Shaping a nanobody against an Fe-S cluster protector protein

The target is the Fe-S cluster protector protein of a Chloroflexota bacterium: MGGGVRSEGPAVSVCSPAASDMSSIVCVRCGRIAEPMSEPPTGGPLGRQVQASVCPDCWAEWREVSGRVIAHYGLNMGNPDHRHQLRELMKEFLNLASGHQDQAGQ

The starting binder is a nanobody, numbered sequentially rather than by an antibody scheme: QVQLQESGGGLVQAGGSLRLSCAASGSISSTLFMGWYRQAPGKEREFVAAILDRGGAIYADSVKGRFTISRDNAKNTVYLQMNSLKPEDTAVYYCAVWDKGDDWDEYWGQGTQVTVSS

Structure prediction before any mutation:
């Protein structure tokens, strides 16, 4: 009656580890392995795509860039067209513009 | 240390087209955005268009649909194709480069005059 119910074998779950870091991602922008953001950082399907594909550091860089873009180029975030332009710019900046393969993980 | 050289300005009739070019040279470590502003007599400088190093573009409302910005990263050159020009597009057009590597430094050209006659 084999007992060992636990697969504690460190090697088994260690794929860098244990911590269900199976949820870790390879960032599509910088290529590094990172933990994903705990919440989608923006709304809608795009926010889930970013959460699944982009590391927190690259997202933070986008936030800095976007703030300067808004101020520097005079975008009005109450204007739907300006929000659309910024969203399209975000996709290019984060390397998400190749089409929305919302197949995360890959 | 960054030098910007603009070309392509001139006089054109309303409805016509011009293509502006601006090449950046010098000590540029990273050119995140390249773009264009303009200043008409008696007015403040205003944004026209900018393009990200990966190809995404932002346009001012007044030019969207008529102007197209593009860039050639190998030459550090940005272009502005201006179609359907109107007299209100008359201005000095300034090339600008926005480099993130030095805390958001901006570099400006000397400007090129665009005059659209009716």
């Amino acid at each position: 009656m084999g007992g060992g119910v636990r697969s504690e074998g460190p090697a088994v779950s260690v794929c860098s580890p244990a911590a269900s870091d199976m949820s870790s991602i390879v960032c599509v922008r910088c290529g590094r392995i990172a933990e994903p953001m705990s919440e989608p950082p923006t709304g809608g399907p795009l926010g889930r795509q970013v959460q699944a594909s982009v590391c927190p550091d690259c997202w933070a860089e986008w936030r800095e860039v976007s703030g300067r873009v808004i101020a520097h180029y005079g975008l009005n975030m109450g204007n739907p067209d300006h929000r659309h332009q910024l969203r399209e710019l975000m996709k290019e900046f984060l390397n998400l513009a190749s089409g929305h393969q919302d197949q995360a993980g890959q | 240390q960054v030098q910007l050289q603009e070309s392509g300005g001139g006089l054109v009739q309303a409805g016509g087209s011009l293509r502006l070019s601006c090449a950046a040279s010098g000590s540029i470590s990273s050119t995140l955005f390249m773009g264009w502003y303009r200043q008409a007599p008696g007015k403040e400088r205003e944004f026209v268009a900018a393009i990200l190093d990966r190809g995404g573009a932002i346009y001012a409302d007044s030019v969207k649909g008529r102007f197209t910005i593009s860039r050639d990263n190998a030459k550090n050159t940005v272009y502005l194709q201006m179609n359907s020009l109107k007299p209100e597009d008359t201005a000095v057009y300034y090339c600008a480069v926005w480099d993130k590597g030095d805390d958001w430094d901006e570099y400006w050209g000397q400007g090129t005059q665009v005059t659209v006659s009716s």

The site is mostly helical. Target residues V65, V69, Y73, L75, L89 and F93 offer a largely hydrophobic surface, alongside polar residues such as E61, R68, H72, Q85 and E92. The nanobody meets it with its three binding loops, CDR1 to CDR3, and part of its framework.

All structures and binding outcomes here come from a model, and none has been measured. Each trial makes replacements in the working design, the best binder so far.

What comes of L52M + G56S in CDR2, where L52 rests against target L89, E92 and F93, and G56 only grazes L89 and E92? The variant is predicted to bind far better and becomes the working design. M52 keeps the same partners, while S56 packs against target L89 and E92 and hydrogen-bonds to E92 through both backbone and side chain. Binder D53 and R54 gain hydrogen bonds to E92 too. This network probably anchors the loop, though the two replacements cannot be credited separately.

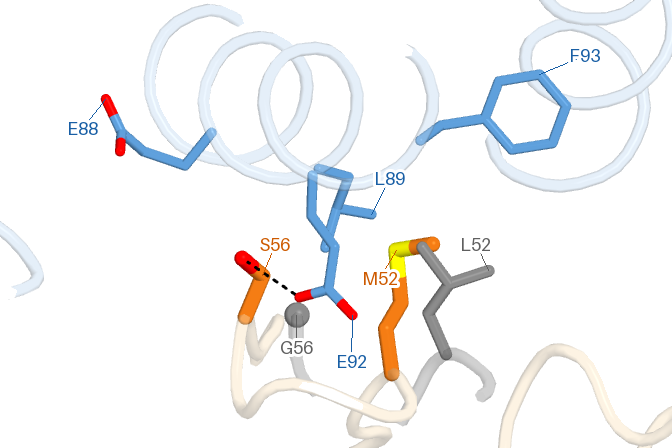
L52M + G56S, with old side chains in gray, new ones in orange, and target E88, L89, E92 and F93 in blue. Throughout, dashed lines are the polar contacts of just the one model drawn; the text goes by what most predictions agree on, which may be fewer bonds.

How does A57Q + I58S fare, given that A57 brushes target Q85 and L89, while I58 lies against Y73, L75, Q85 and L89? It is far less likely to bind, by the model, which cannot place it reliably. Serine is probably too small and polar for the patch that isoleucine covers, although the glutamine may contribute.

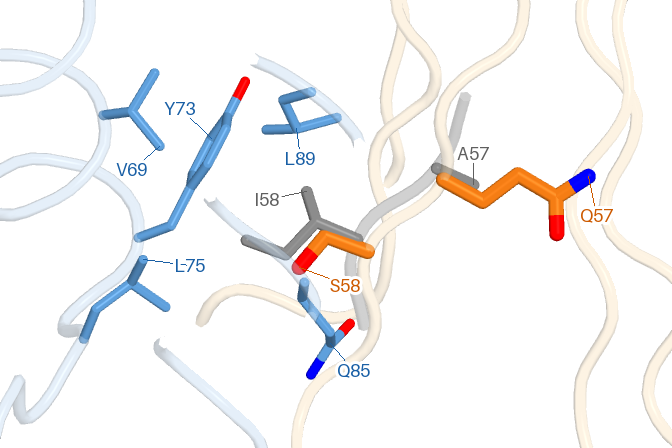
A57Q + I58S laid onto the earlier pose, near target Y73, L75, Q85 and L89.

Binder L32 touches target V65 and F93, F33 touches target V69, Y73 and L89, and D103 has no steady partner. What does L32F + F33L + D103W do? Predicted binding is far worse, with no dependable pose. Swapping the two CDR1 side chains preserves their hydrophobic character, so shape may matter here, but the added tryptophan clouds that reading.

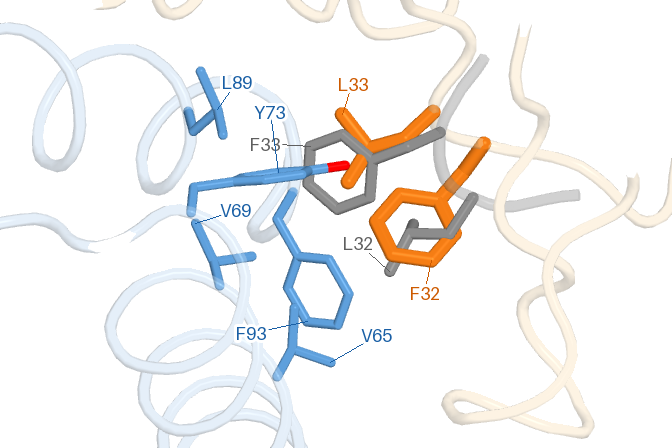
L32F + F33L beside target V65, V69, Y73, L89 and F93.

In CDR3, W98 lies against target R68, V69, H72 and Y73, and W104 against V65 and R68. What happens with W98Q + W104E? The variant is predicted to bind far worse. Q98 hydrogen-bonds to target H72 and Y73, while E104 finds no lasting contact. The new bonds apparently cannot make up for two broad aromatic surfaces.

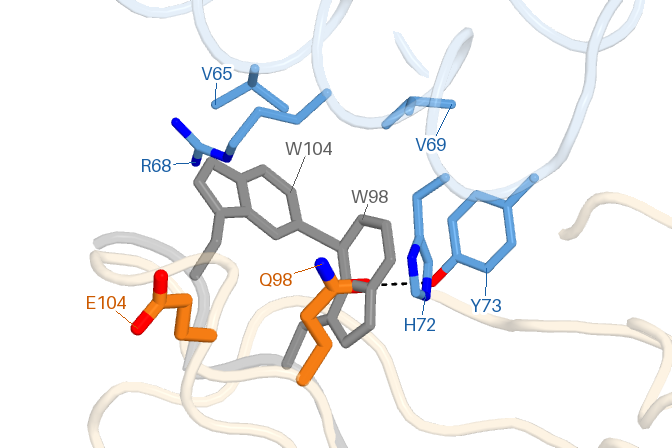
W98Q + W104E with target V65, R68, V69, H72 and Y73.

What about I58L + W104R, where I58 covers the patch around target Y73 and L89, and W104 meets target V65 and R68? This design is less likely to bind, by the model. L58 retains the isoleucine's partners, but R104 holds on to nothing, so the missing tryptophan is the likelier cause.

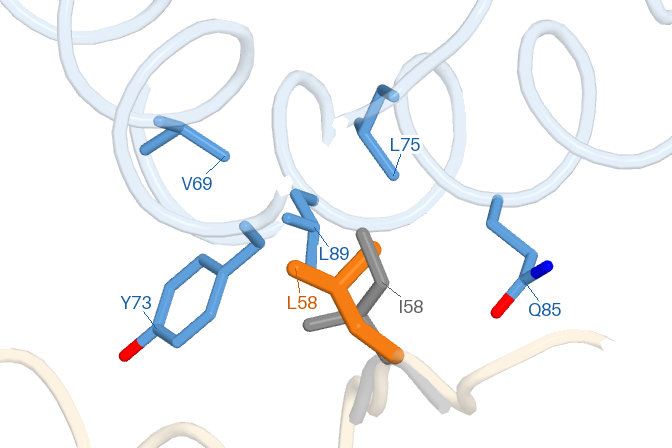
I58L among target Y73, L75, Q85 and L89.

Binder D53 and Y59 use their backbones to hydrogen-bond to target E92 and Q85 respectively, and D103 is unengaged. Where does D53W + Y59T + D103K lead? Predicted binding is about the same, and the working design stays. Both bonds survive, plausibly because they need no particular side chain. Binder S56 adds a bond to the backbone of target E88, and K100 meets target V65, without evident benefit.

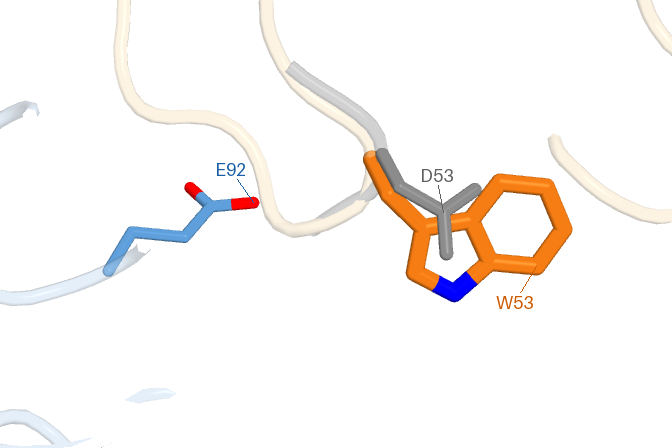
D53W next to target E92.

Binder R54 hydrogen-bonds to target E92 and N95, S56 also bonds to E92, and I58 sits on the hydrophobic patch. What follows from R54P + S56T + I58E? The variant is predicted to bind far worse, and its placement is uncertain. Proline cannot donate a backbone hydrogen bond, threonine adds a branch, and glutamate brings charge to a greasy surface. Any of these could be responsible.

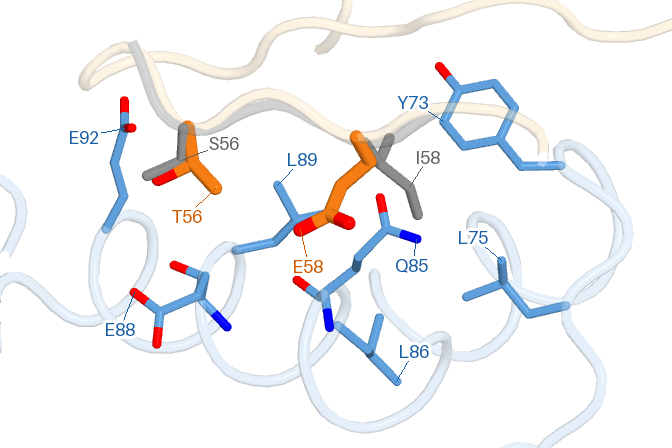
S56T + I58E laid onto the earlier pose, near target Y73, L75, Q85, L89 and E92.

What is the effect of M52Y + S56D, with M52 nestled against target L89, E92 and F93, and S56 bonded to E92? Binding is far less likely, by the model, and no trustworthy arrangement emerges. Tyrosine may be too bulky where leucine and methionine fit, and aspartate would probably repel the target's glutamate.

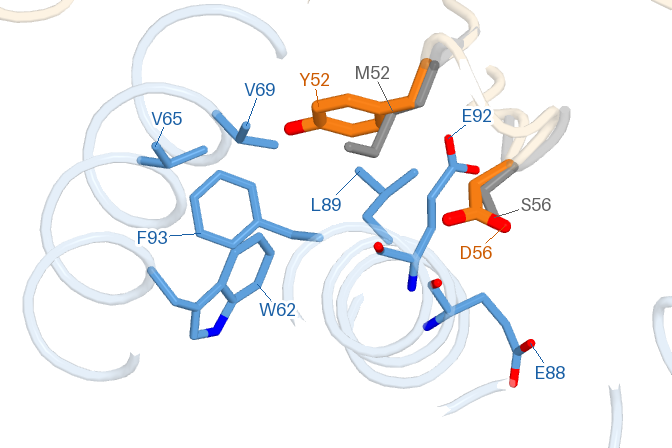
M52Y + S56D laid onto the earlier pose, near target E88, L89, E92 and F93.

How about D53Y + E106D, with D53 bonded to target E92 and E106, in CDR3, just skimming target H72? The variant is about as likely to bind, by the model, and is not kept. Y53 preserves the backbone bond, D106 bonds to H72 and S56 to target E88, while binder Y37 stops packing against target Y73. These small shifts may offset one another.

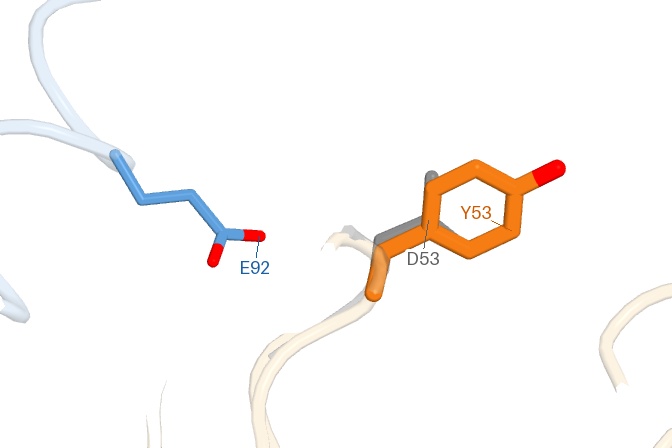
D53Y beside target E92.

With D53 again bonded to target E92, and I58 against target Y73, L75, Q85 and L89, what does D53R + I58L bring? It is predicted to bind better and becomes the working design. Both positions keep their contacts. Binder K100 now lies against target E61 and V65, while binder Y37 and D61 lose their packing with target Y73 and H82. Trading a negative charge for a positive one near E92 may help, but the contacts do not settle which replacement matters.

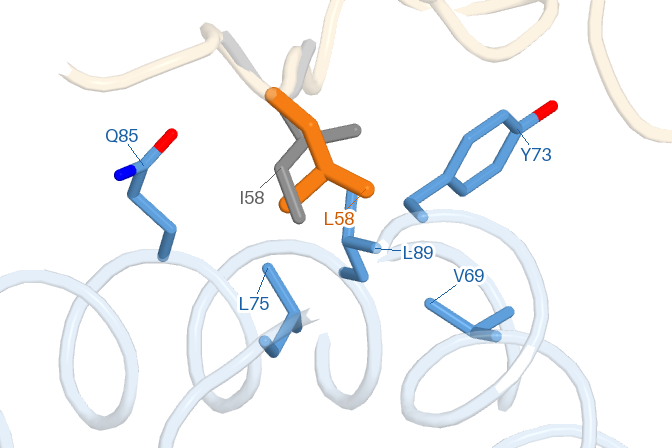
I58L with target V69, Y73, L75, Q85 and L89.

Binder F33 spans target V69, Y73 and L89, and K100 touches target E61 and V65. How does F33L + K100R turn out? It is predicted to bind worse, despite some added packing elsewhere. L33 reaches only Y73, and R100 forms a salt bridge with E61 while approaching the like-charged target R29. The smaller side chain's lost coverage at position 33 is the probable cost.

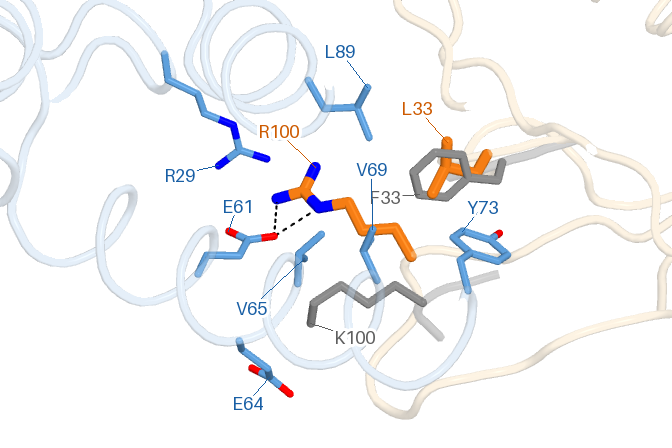
F33L + K100R with target R29, E61, V65, V69, Y73 and L89.

What of D99L + K100R + D102S in CDR3, where K100 touches target E61 and V65 and neither aspartate has a regular partner? This variant is more likely to bind, by the model, and is the new working design. R100 makes the salt bridge with target E61 and stays against V65, though close to R29. L99 and S102 remain unengaged. The bridge may help, as may shedding two negative charges near an acidic stretch of the target. The result also points to F33L as the previous trial's problem.

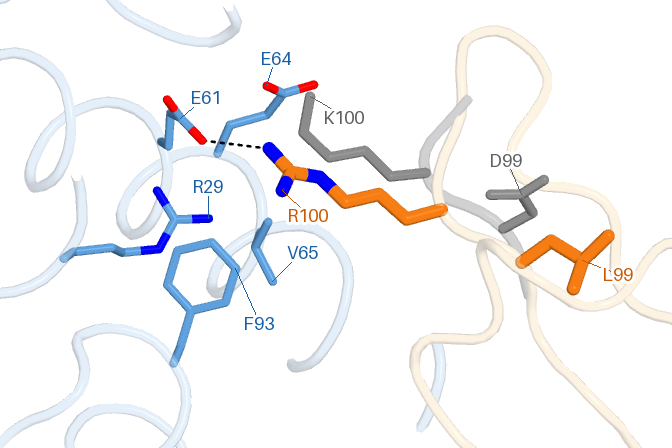
D99L + K100R near target R29, E61, E64 and V65.

Binder R54 engages target E92, N95 and Q106, G55 grazes E92, and L58 covers the patch around target Y73 and L89. Where does R54S + G55K + L58P leave the design? It is predicted to bind far worse, with no reliable pose. Serine lacks arginine's reach, and losing a glycine while adding a proline may distort CDR2.

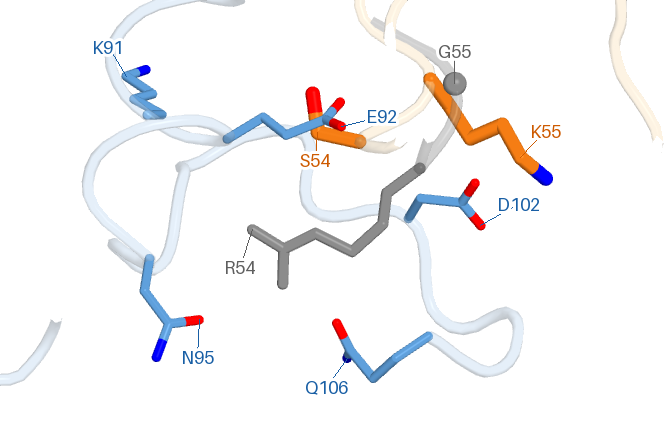
R54S + G55K laid onto the earlier pose, near target K91, E92, N95 and Q106.

What does W98M + E106H do, given that W98 rests on target R68, V69, H72 and Y73, and E106 hydrogen-bonds to H72? Binding is less likely, by the model. H106 keeps that bond and adds packing, but M98 makes no consistent contact and binder R100 slips off target V65. A flexible hydrophobic chain seems a poor substitute for the flat ring system.

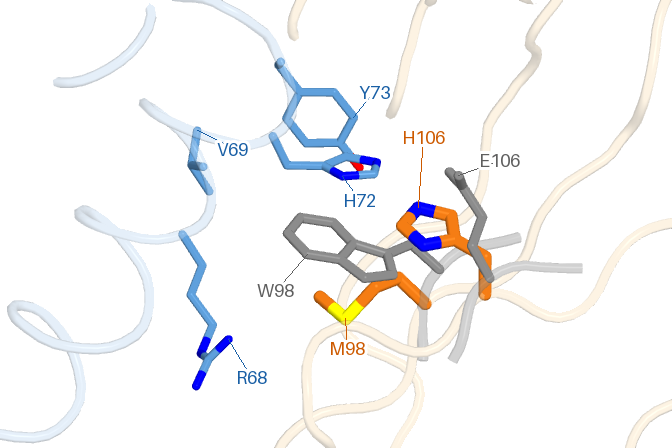
W98M + E106H beside target R68, V69, H72 and Y73.

And W98Q + W104D, replacing the tryptophans that together cover target V65, R68, V69, H72 and Y73? The variant is predicted to bind worse. Q98 again bonds to target H72 and Y73, D104 has no stable partner, and R100 loses both its salt bridge and its packing. The tryptophans may therefore also help hold CDR3 in place.

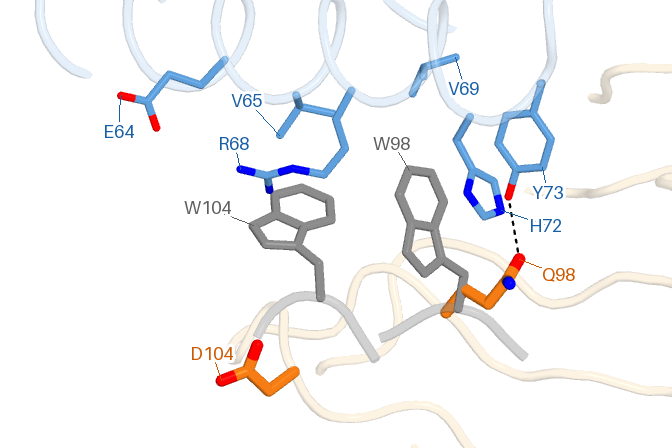
W98Q + W104D with target V65, R68, V69, H72 and Y73.

Binder W104 lies against target V65 and R68, and E106 bonds to target H72. What results from W104E + E106D? Predicted binding is far worse. Neither new residue holds a contact, and binder S56 and R100 let go of target E88 and V65 respectively. Since E106D was tolerated earlier, suspicion falls mainly on losing W104.

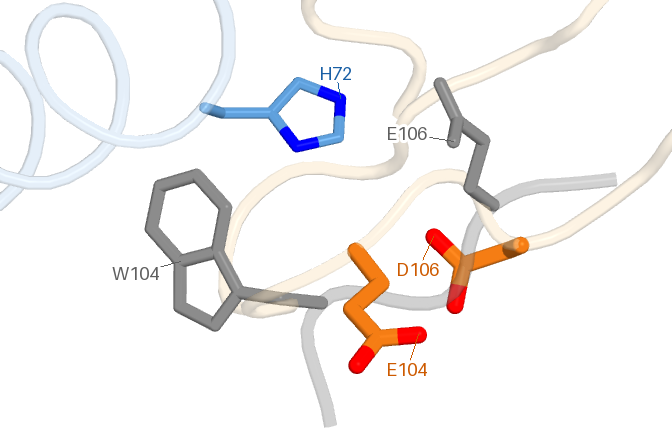
W104E + E106D near target H72, with the old binder laid onto the new pose.

How does A50L + Y59I fare in CDR2, where A50 touches target Y73 and the backbone of Y59 bonds to target Q85? It is far less likely to bind, by the model. I59 keeps the bond, and L50 reaches target Y73 and L89, but binder F33 loses both of those partners and L58 loses L89. Despite new contacts between CDR1 and target V65, the larger side chain at position 50 seems to crowd out its neighbours.

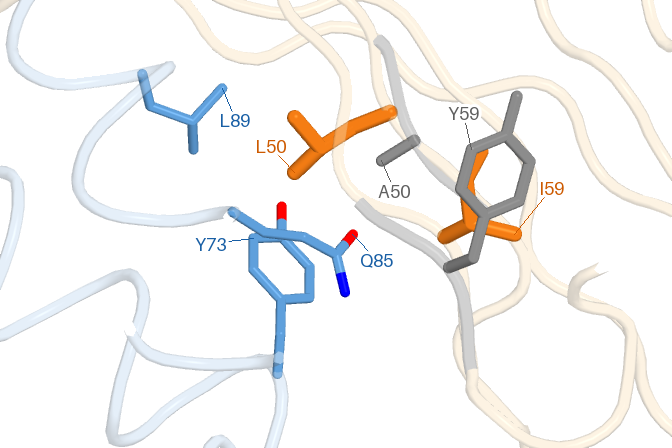
A50L + Y59I beside target Y73, Q85 and L89.

With G55 only brushing target E92 and E106 bonded to target H72, what comes of G55N + E106L? The variant is predicted to bind far worse. N55 still only brushes E92, and L106 hardly meets H72, although binder L32 and Y37 gain some packing. The lost bond or the lost flexibility of glycine may matter, but the contacts do not fully explain so large a drop.

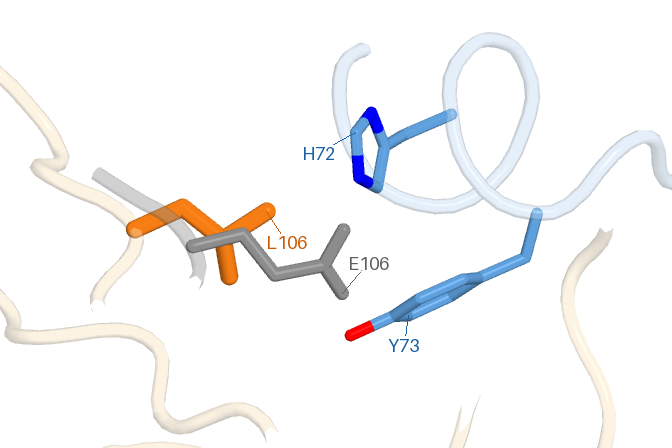
E106L next to target H72 and Y73.

Binder R54 bonds to target E92 and N95, A57 skims target Q85 and L89, and W98 covers target R68, V69, H72 and Y73. What happens with R54F + A57L + W98S? Binding is far less likely, by the model, which finds no convincing placement. Phenylalanine cannot make arginine's side-chain hydrogen bonds, and serine offers little of tryptophan's surface, so two loops may be weakened together.

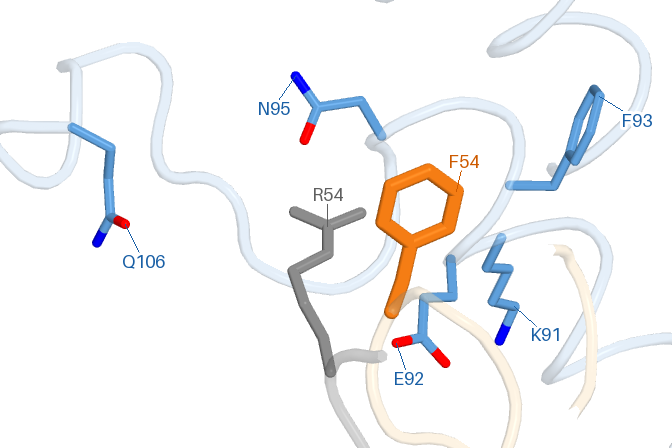
R54F near target K91, E92, F93, N95 and Q106.

The best design overall carries L52M + D53R + G56S + I58L + D99L + K100R + D102S. It is predicted to bind far better than the start, with a confidently modelled interface, and its sequence is: QVQLQESGGGLVQAGGSLRLSCAASGSISSTLFMGWYRQAPGKEREFVAAIMRRGSALYADSVKGRFTISRDNAKNTVYLQMNSLKPEDTAVYYCAVWLRGSDWDEYWGQGTQVTVSS

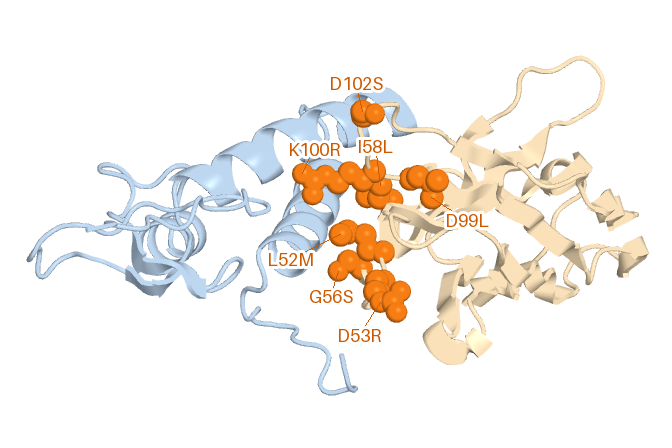
The final complex, with the target in pale blue, the binder in pale orange, and side chains that differ from the start as orange spheres.

Against this target, the predictions favor a closely fitted hydrophobic centre. On the binder, that means aromatic F33, W98 and W104 over target V65, R68, V69 and Y73, methionine at 52 against target L89 and F93, leucine or isoleucine at 58, and a small residue at 50. Around it they favor polar anchors: S56 and the backbone of positions 53 and 54 on target E92, R54 on target N95, R100 on target E61, and E106 on target H72. Binder positions 53, 59 and 103 appear to tolerate different side chains, and the best design has arginine at 53 and no acid at 99 or 102.

The predictions disfavor replacing either CDR3 tryptophan, shrinking F33, enlarging A50, putting a polar residue or proline at 58, and disturbing the CDR2 turn at 54 to 56. Because every trial combines replacements, these preferences for single positions remain inferences.